Scientist: Let's start with the design and how it sits. The target is a Roadblock/LAMTOR2 domain-containing protein from Archaea, and the binder is a 90-residue minibinder.
Target sequence: MNKIDVNELLRLVELNVGSIPLSAVAIIDMNFRIWAVKGKLEDILEVLKKYENVLLSKMKTGEEIHNDGSFLMKVTDKSYVLAAVKNPLLIKIAIANLRGRINALSSFYVLDKLIDESDLSNKNSSPSRTL
Starting binder: PPYTHKDAPDEVYEETVKHQKSLLDSDDPSVITEESVEVAEIMIKSHKDLRESFYEERADEDVEEEKEEIEEQLEEMEELLEELRERLNQ

In silico complex, binder last:
């Protein structure tokens, strides 16, 4: 089974925001499914509420939305980074660091494949079968 | 809603100078603290790191004008940082 190590994806996010400490990091898809979390899940869920009305499918790679202390960025075709920054004064710097290094997140394309496979699995288990 | 996509070193430069000048130009001298100066130091380090990434990713491109601009940005941020440090120690 070709499983990606989600801890490695989280590490790549932390590395590529530079030396800016994050209090929480999550990787999500366009349906708000959570694929990885570092930090408390309840903190991630609280941060997610700030973006619940965003149409993620309309975002382009490299596009971000941020609030005081957190940001959501599309990093590949199917994957998004949600992060909370310990010092809110550094949020725009963290965003710039990650965007400037988005090519270093090429491992996220493996996650995109898993997302697609998950969607295909749900489709193949469709309840409709005509005889 | 509008957003700007700038080269990442330019984005860091703009935010760094904005932070540094807001401190240097403030009527309240107590805004200059070890914490607010440390924030400027982190911002400048981020610019240096992004500069290295820019040079690496564009090593086969003719970007000498952009490199010169990035180096000028760094010089300005370091000068403002020195001024902040002087005021912090007074």
């Amino acid at each position: 089974m070709n499983k990606i190590d989600v801890n490695e994806l989280l590490r790549l996010v932390e590395l590529n925001v530079g030396s800016i400490p994050l209090s929480a990091v999550a990787i999500i898809d366009m349906n708000f499914r959570i694929w990885a979390v570092k930090g408390k899940l309840e903190d991630i869920l609280e941060v997610l509420k700030k973006y619940e009305n965003v149409l993620l499918s309309k975002m382009k790679t490299g596009e971000e939305i941020h609030n005081d202390g957190s940001f959501l960025m599309k990093v590949t075709d199917k994957s998004y980074v949600l992060a909370a920054v310990k010092n809110p004064l550094l949020i725009k710097i963290a965003i710039a660091n990650l965007r400037g290094r988005i090519n270093a997140l090429s491992s996220f394309y493996v996650l995109d494949k898993l997302i697609d496979e998950s969607d295909l699995s749900n489709k193949n288990s469709s309840p409709s079968r005509t005889l | 809603p509008p957003y700007t996509h700038k080269d990442a070193p330019d984005e860091v430069y703009e935010e760094t100078v904005k932070h540094q000048k807001s401190l240097l130009d403030s009527d309240d001298p107590s805004v200059i603290t070890e914490e607010s100066v440390e924030v400027a130091e982190i911002m400048i380090k981020s610019h240096k790191d992004l500069r290295e990434s820019f040079y690496e990713e564009r090593a086969d491109e003719d970007v000498e004008e952009e490199k010169e601009e990035i180096e000028e940005q760094l010089e300005e941020m370091e000068e403002l940082l020195e001024e902040l440090r002087e005021r912090l120690n007074q």
Where do the two meet?

Colleague: Mostly along one target helix, from Leu89 to Arg101, which two binder helices lie against. On binder helix 1, Val12 rests on the target's Ile93, Glu15 covers Lys92 and Ile93, and Glu11 forms a salt bridge with Arg99. Lys18 sits near Lys92, a pairing of like charges. On binder helix 2, Val39, Ile42 and Met43 cover the greasy end, Leu89, Leu90 and Ile93. Ser46 hydrogen-bonds to Asn97, and Leu50 lies against Asn97 and Arg101. Every structure and every verdict on binding here is a computed prediction, with no measured affinity behind it.

Scientist: The first variant is V12F+M43S+S46G, one swap on helix 1 and two on helix 2. In terms of binding, is it an improvement or a regression over the reference?

Colleague: A large regression, by prediction. Val12 and Met43 both touch the target's Ile93, and Ser46 bonds to Asn97. With all three changed, the model no longer settles on a placement, so there are no new contacts to compare. Serine at 43 probably gives up greasy cover over Leu90 and Ile93, but the three swaps can't be separated. The starting design remains the reference.

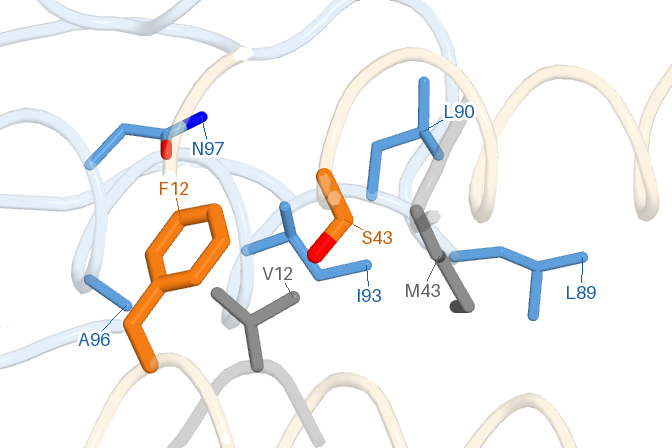
Close-up of V12F and M43S, with old side chains in gray, new ones in orange and the target's Leu89, Leu90, Ile93, Ala96 and Asn97 in blue. In every panel, a dashed line is a polar contact in that particular model; the description keeps to bonds found in a majority of the models.

Scientist: Now V39E+I42Q, two polar swaps on helix 2 where the reference touches Leu89 and Leu90. Which binds the target more tightly, the variant or the reference?

Colleague: The reference, by a plain predicted margin. Glu39 still rests on the target's Leu90, but Gln42 leaves it and only grazes Gly18 and Ser19. The whole pose shifts: Val12 trades Ile93 for Ala96, while His19 reaches Leu90 and Met43 reaches Ile20. The likely reason is that charged and polar side chains suit a leucine surface poorly. Neither swap is kept.

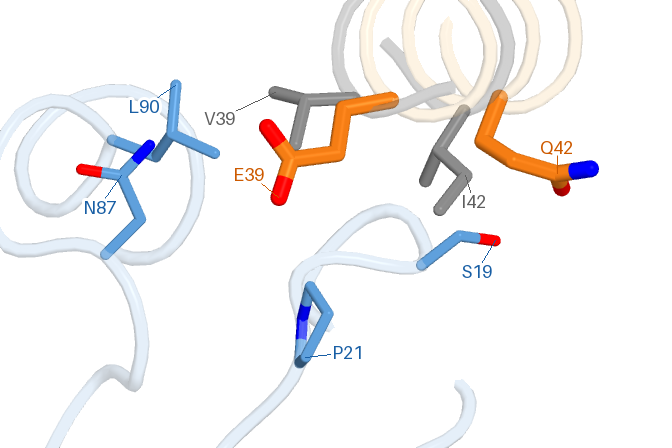
Close-up of V39E and I42Q, the old binder laid onto the new pose, with the target's Ser19, Pro21, Asn87 and Leu90.

Scientist: Next is H5L+V39A+D49G. His5 and Asp49 have only glancing contact with Arg99 and Arg101, while Val39 covers the two leucines. What do these swaps do to the strength of the complex?

Colleague: They strengthen it, the predictions say, by a plain step. Leu5 now lies against the target's Gly100. Gly49 makes a hydrogen bond to Arg101 through its backbone, and Ser53 gains one to the same arginine. Ala39 keeps only light contact with Asn87, Leu89 and Leu90, as expected from a smaller side chain. The gains near Gly100 and Arg101 may outweigh that loss, though no single swap can claim the credit. Leu5, Ala39 and Gly49 all carry forward in the new reference.

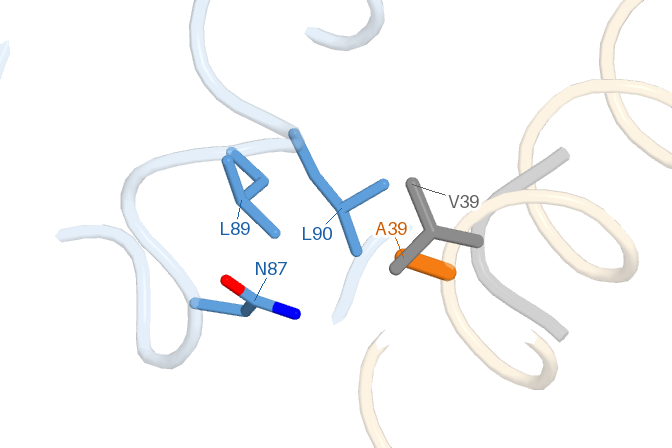
Close-up of V39A, with the target's Asn87, Leu89 and Leu90.

Scientist: On that reference, take V12L+L50Q: a longer aliphatic side chain facing Ile93, and an amide in place of the leucine beside Asn97. Does this leave the binder better or worse at binding the target?

Colleague: Much worse, as predicted. The model finds no reliable placement, so what Leu12 and Gln50 would touch is unknown. Leucine is as greasy as valine, so lost greasiness can't explain position 12; its extra size might matter. Gln50 is polar where leucine was not. Either could be responsible, and the reference stands.

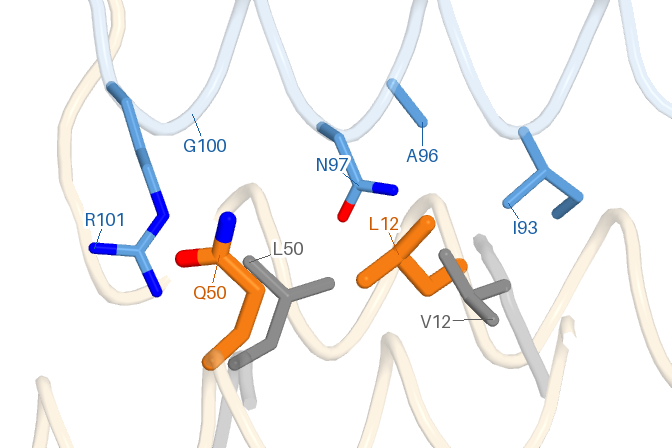
Close-up of V12L and L50Q, with the target's Ile93, Ala96, Asn97, Gly100 and Arg101.

Scientist: Then K6Y+A39V, the second of which restores the starting residue at 39. Lys6 has no steady contact with the target. Improvement or regression?

Colleague: A plain improvement, in the model's estimate. Val39 again rests firmly on the target's Leu89 and Leu90, where Ala39 only skimmed them. A larger greasy side chain covering two leucines is a sensible partial reason. Tyr6 touches the target no more steadily than Lys6 did, so the contacts don't show what it adds. Both swaps join the reference.

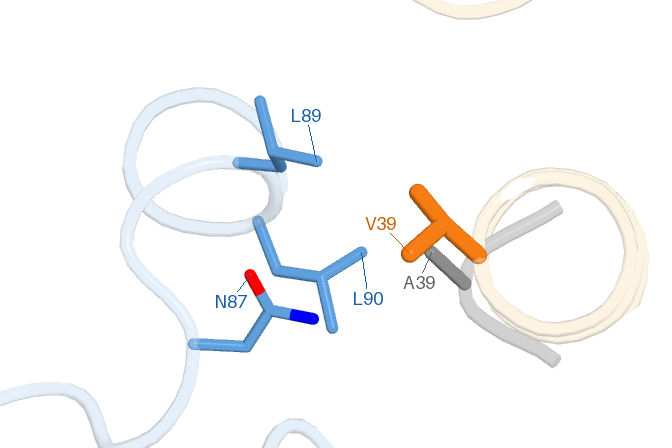
Close-up of A39V, with the target's Asn87, Leu89 and Leu90.

Scientist: Now L5M+E15D+L50M, three conservative swaps. Leu5 sits on Gly100, Glu15 on Lys92 and Ile93, and Leu50 on Asn97. Which is the tighter binder, variant or reference?

Colleague: The reference, by a wide predicted margin. The variant's pose is too uncertain to read. Asp15 keeps the negative charge that suits the target's Lys92 but is shorter than glutamate, so reach may matter there as well as charge. The two methionines stay greasy, yet they can't be cleared of blame. The reference is unchanged.

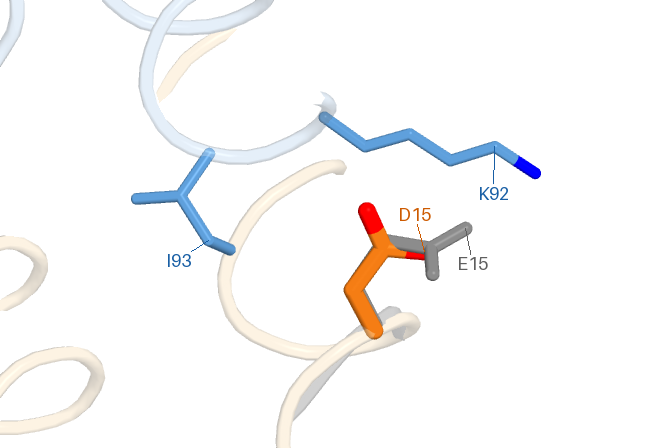
Close-up of E15D, the variant laid onto the earlier design's pose, with the target's Lys92 and Ile93.

Scientist: Y3E+V12W comes next. In the reference, Tyr3 lies in a loop against the target's Gly62, and Val12 rests on Ile93. What happens to the strength of the complex?

Colleague: It is predicted to weaken severely, with no dependable pose left. Tryptophan is far bulkier than valine, so crowding beside Ile93 is a reasonable suspicion. Glu3 also replaces an aromatic ring with a charge, and nothing here separates the two. Tyr3 and Val12 stay.

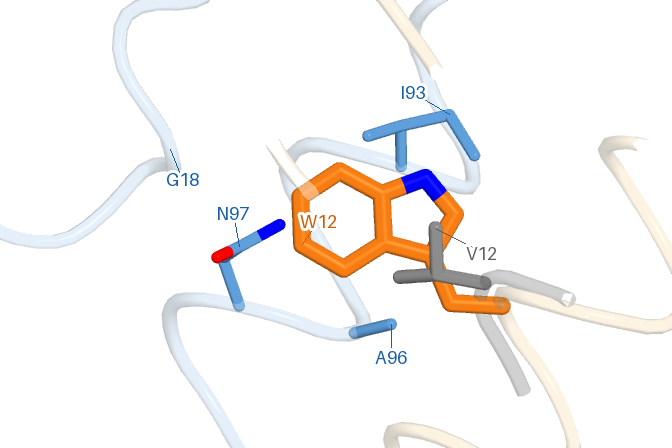
Close-up of V12W, the variant laid onto the earlier design's pose, with the target's Gly18, Ile93, Ala96 and Asn97.

Scientist: And V12F+G49D, which puts the starting aspartate back at 49? Better or worse than the reference?

Colleague: Far worse, according to the prediction, and again the placement is unresolved. Gly49 had offered its backbone to the target's Arg101. But the starting design carried Asp49 and still had a readable interface, which points suspicion at Phe12, a larger side chain than valine. That is a hint, not proof, because the two swaps came together. The reference holds.

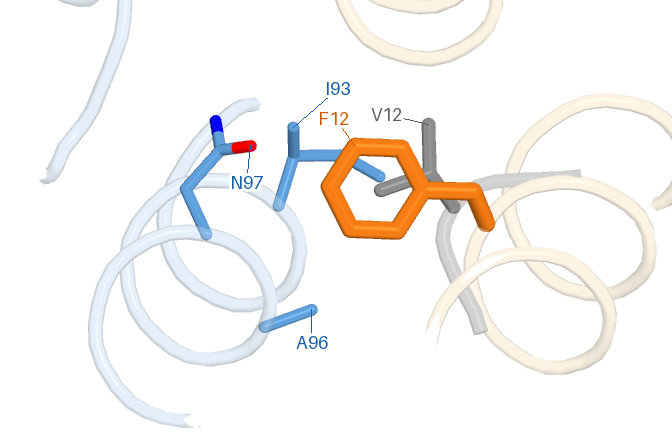
Close-up of V12F, with the target's Ile93, Ala96 and Asn97.

Scientist: Consider E11K+E15Y+L50K. Glu11 touches Ala96 and pairs with Arg99, Glu15 covers Lys92 and Ile93, and Leu50 sits on Asn97. Improvement or regression?

Colleague: A steep regression, as modelled, with no trustworthy contacts to report. Both glutamates face positive target residues, so removing two negative charges and adding a lysine near Arg99 probably creates a charge mismatch. Lys50 also brings a charge where leucine was greasy. The shares can't be divided, and none of the three is adopted.

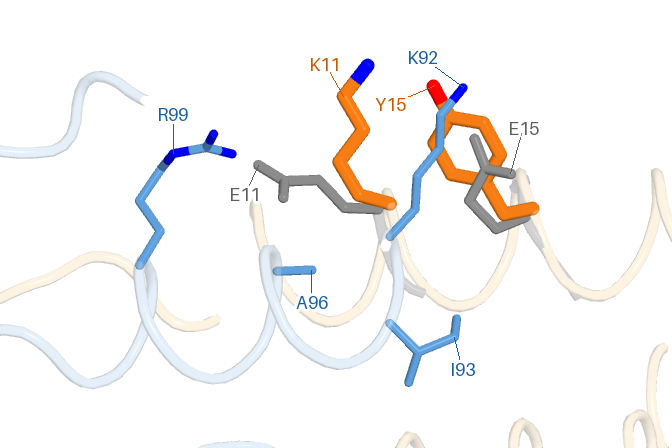
Close-up of E15Y and E11K, the variant laid onto the earlier design's pose, with the target's Lys92, Ile93, Ala96 and Arg99.

Scientist: What about Y3F+E15S+L50Y? Phe3 keeps the ring but drops the hydroxyl, Ser15 is small and neutral, and Tyr50 is a bulky aromatic. Which design holds the target more tightly?

Colleague: The reference is expected to, by a large margin. The variant's position on the target can't be pinned down. Ser15 has neither the charge nor the length of glutamate beside Lys92, which is a plausible cost. Phe3 is the mildest change chemically, but that doesn't clear it. The reference goes on as before.

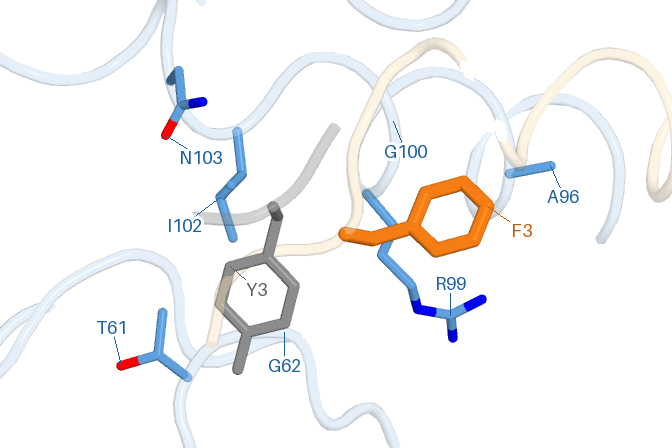
Close-up of Y3F, the variant laid onto the earlier design's pose, with the target's Thr61, Gly62, Ala96, Arg99, Gly100, Ile102 and Asn103.

Scientist: Now E15V+M43V+S46N. Met43 covers Leu90 and Ile93, and Ser46 bonds to Asn97. What do these swaps do to the complex?

Colleague: They weaken it badly, on the computed ranking, and the pose is lost. Val15 can't offer a charge to the target's Lys92. Val43 is still greasy but smaller than methionine, and Asn46 is still polar but larger than serine. Three contact positions change at once, so the blame stays shared. All three original residues remain.

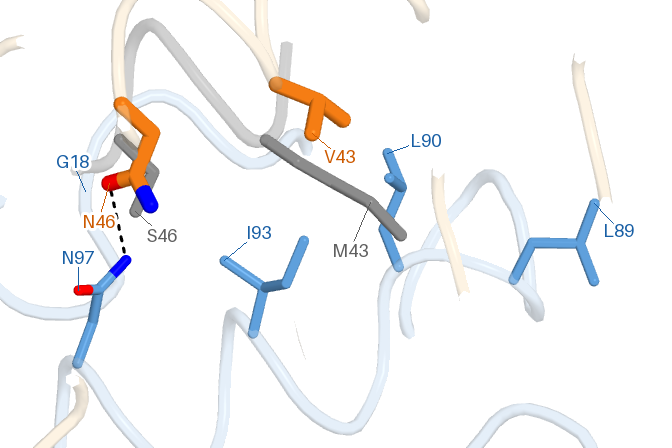
Close-up of M43V and S46N, with the target's Gly18, Leu89, Leu90, Ile93 and Asn97.

Scientist: L5Q+E15L swaps polarity both ways on helix 1. Does it leave binding better or worse?

Colleague: Much worse, by prediction, though this time there are contacts to read. Gln5 stays on the target's Gly100 and adds a hydrogen bond to Asn103. Leu15 still covers Lys92 and Ile93, but without a charge to offer the lysine, a likely weakness. Gly49's backbone bond to Arg101 also disappears. Touching the same residues evidently isn't enough in the model's view, and the reference is kept.

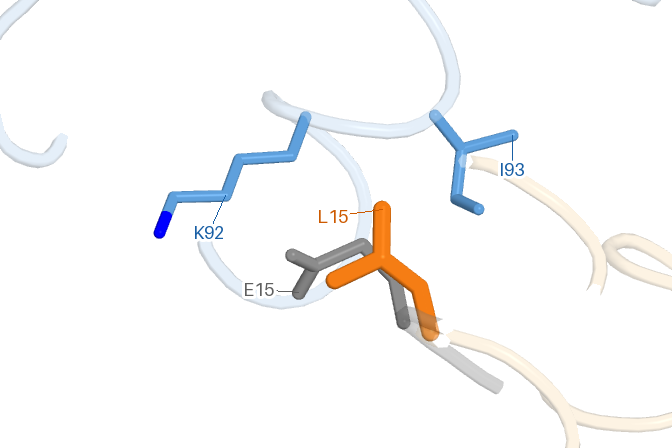
Close-up of E15L, with the target's Lys92 and Ile93.

Scientist: P1S+P9A+S26D changes three positions with no steady contact with the target. Improvement or regression?

Colleague: An improvement, and a plain one, in the predictions. None of the new residues touches the target steadily either. Elsewhere, Tyr3 comes to rest on Gly100, while Glu11 loses its contact with Ala96 but keeps its salt bridge to Arg99. Those small shifts don't really explain the gain. Ser1, Ala9 and Asp26 enter the reference together.

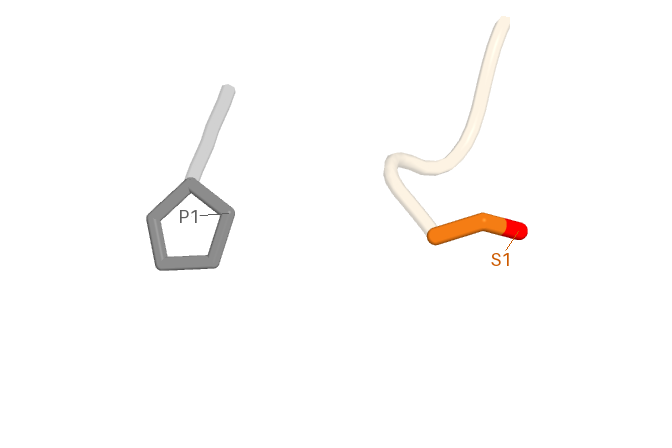
Close-up of P1S, the old binder laid onto the new pose, with no target residue close enough to be drawn.

Scientist: On the updated reference, E11I+L50F+S53Q. Ser53 hydrogen-bonds to Arg101. Which binds more tightly?

Colleague: The reference, by a large predicted margin. Phe50 actually touches more of the target, reaching Asn97, Gly100 and Arg101, and Gln53 keeps the bond to Arg101. But Ile11 can't pair with Arg99 and only skims Ala96. Leu5 leaves Gly100, Glu15 loses its salt bridge to Lys92, and Gly49 its backbone bond. The lost charge pairs are a likely part of the cost, and the variant is set aside.

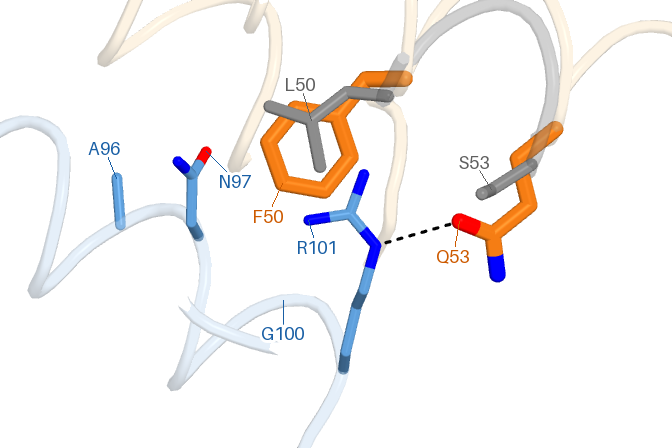
Close-up of L50F and S53Q, with the target's Ala96, Asn97, Gly100 and Arg101.

Scientist: E11A+V39T removes the Glu11 charge and puts a small polar residue over the leucines. What does it do to the strength of the complex?

Colleague: Nothing much, as computed; it comes out level with the reference. Ala11 gives up the salt bridge to Arg99 and merely grazes Ala96. Thr39 still covers Leu89 and Leu90 and adds a hydrogen bond to Asn87. That bond may offset the lost charge pair, or neither may count for much. With no gain, the reference stays, Glu11 and Val39 included.

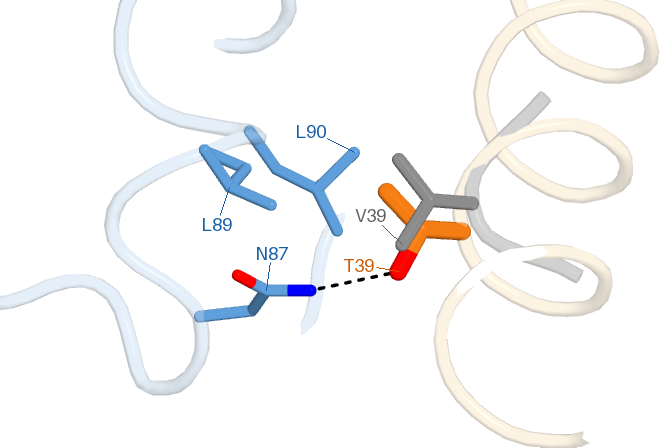
Close-up of V39T, with the target's Asn87, Leu89 and Leu90.

Scientist: Try E11R+V12M+S53D. Better or worse than the reference?

Colleague: Far worse, the predictions suggest. Arg11 now faces the target's Arg99, and like charges repel, which probably hurts. Met12 stays on Ile93, and Asp53 turns a hydrogen bond with Arg101 into a salt bridge, so those contacts look sound on paper. Yet Tyr3 leaves Gly100 and Leu50 leaves Asn97. The reference survives intact.

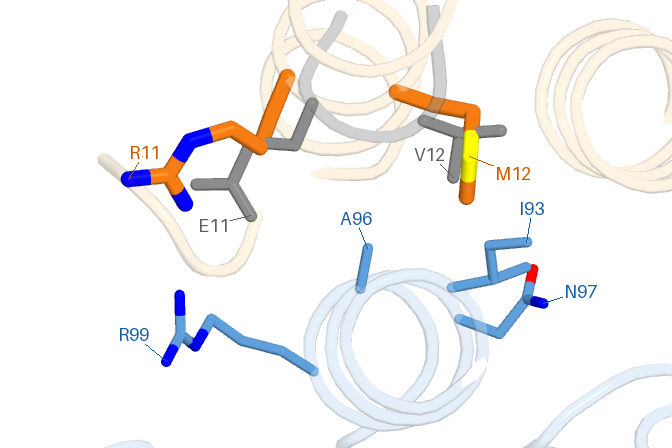
Close-up of V12M and E11R, with the target's Ile93, Ala96, Asn97 and Arg99.

Scientist: Then A8V+V39T. Ala8 only skims Ala96 and Gly100. Improvement or regression?

Colleague: A large regression, in predicted terms. Val8 presses more fully on the target's Ala96 and Gly100, and Thr39 makes the same contacts as it did beside E11A. But Leu5 loses Gly100, Glu15 its salt bridge to Lys92, and Gly49 its bond to Arg101. Since Thr39 was level in other company, the bulkier Val8 is the likelier culprit, though not a proven one. Ala8 and Val39 stay.

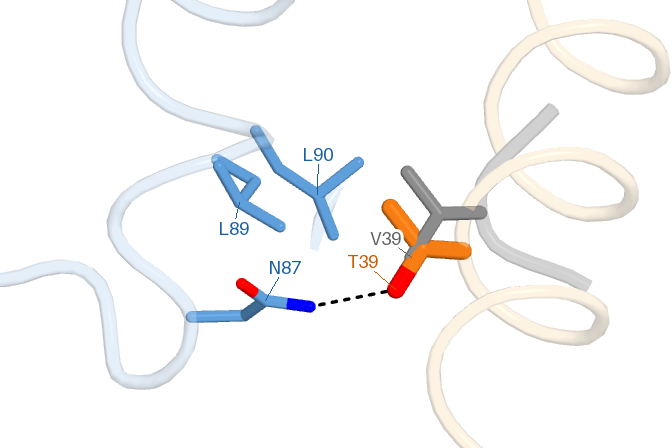
Close-up of V39T, with the target's Asn87, Leu89 and Leu90.

Scientist: V12Y+V39L enlarges a valine on each helix. Which is the tighter binder?

Colleague: The reference, by a wide margin in the modelling. The variant has no settled placement. Tyr12 is much larger than valine and adds a polar group near Ile93, so a poor fit is plausible. Leu39 remains greasy, and its own effect can't be told apart. The reference doesn't move.

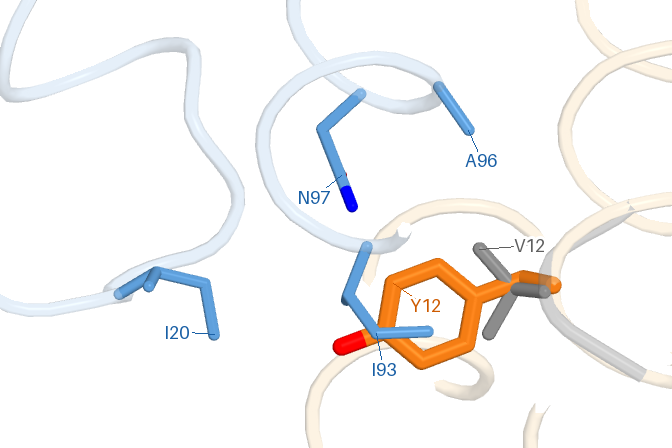
Close-up of V12Y, the variant laid onto the earlier design's pose, with the target's Ile20, Ile93, Ala96 and Asn97.

Scientist: And T4S+V39F+M43F, with two phenylalanines at the greasy end and a small loop swap near Gly100. What becomes of the complex?

Colleague: It is predicted to weaken greatly. Phe43 keeps Leu90 and Ile93, and Ser4 skims Gly100 as Thr4 did. Phe39, however, shifts to Asn87 and Leu89 and lets go of Leu90, and Ile42 loses Leu90 too. The bulky rings probably disturb the cover over that leucine, though which ring matters more is open. The reference is retained.

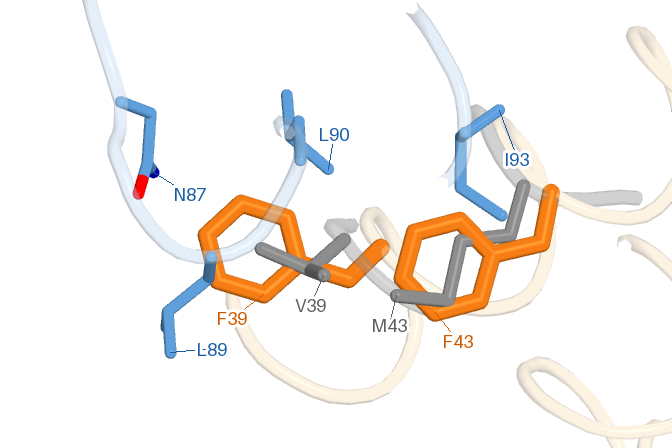
Close-up of V39F and M43F, with the target's Asn87, Leu89, Leu90 and Ile93.

Scientist: So which design finishes on top?

Colleague: The one that took in P1S+P9A+S26D. Compared with the start it carries P1S, H5L, K6Y, P9A, S26D and D49G, with valine back at 39. It is predicted to bind far more strongly than the starting design, with a confidently placed interface.
Final binder: SPYTLYDAADEVYEETVKHQKSLLDDDDPSVITEESVEVAEIMIKSHKGLRESFYEERADEDVEEEKEEIEEQLEEMEELLEELRERLNQ

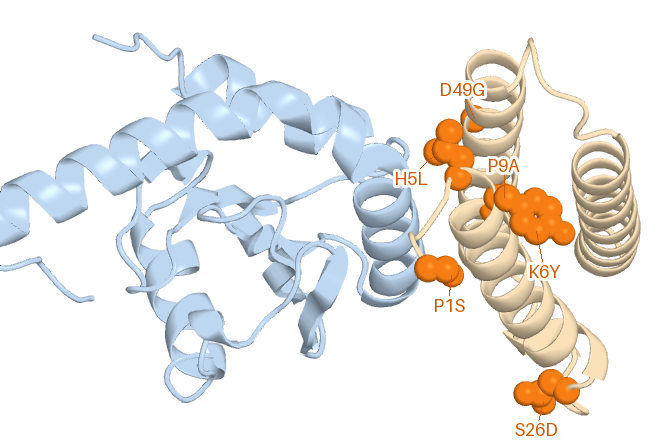
The whole final complex, with the target in pale blue, the binder in pale orange and the side chains that differ from the start as orange spheres.

Scientist: What does this target want from a binder, then?

Colleague: The predictions favor a greasy patch over Leu89, Leu90 and Ile93, flanked by matched charges and a few small polar contacts. Val12 looks the least forgiving: Phe, Leu, Trp, Met and Tyr there all came with large losses, though always beside other swaps. At 39, a compact side chain is favored. Valine serves well and threonine once held level, while the variants with glutamate, leucine or phenylalanine fell. Keep Ile42 and Met43 greasy; no replacement tried at either was in a variant that held up.

Near Lys92, glutamate at 15 is favored over everything tried, including the shorter aspartate. Glu11 suits Arg99 but may be dispensable, since alanine came out level alongside V39T; positive charges there are best avoided. Leu50 is worth keeping, as polar, charged, aromatic and even methionine replacements all sat in much weaker variants. Toward Asn97, Gly100 and Arg101, the favored set is Ser46, Leu5, Gly49 and Ser53, small or modest residues that fit that end. Most of these swaps came in groups, so treat each as a strong hint rather than a rule. And don't count contacts alone: several variants kept or added them and were still predicted to bind far less well.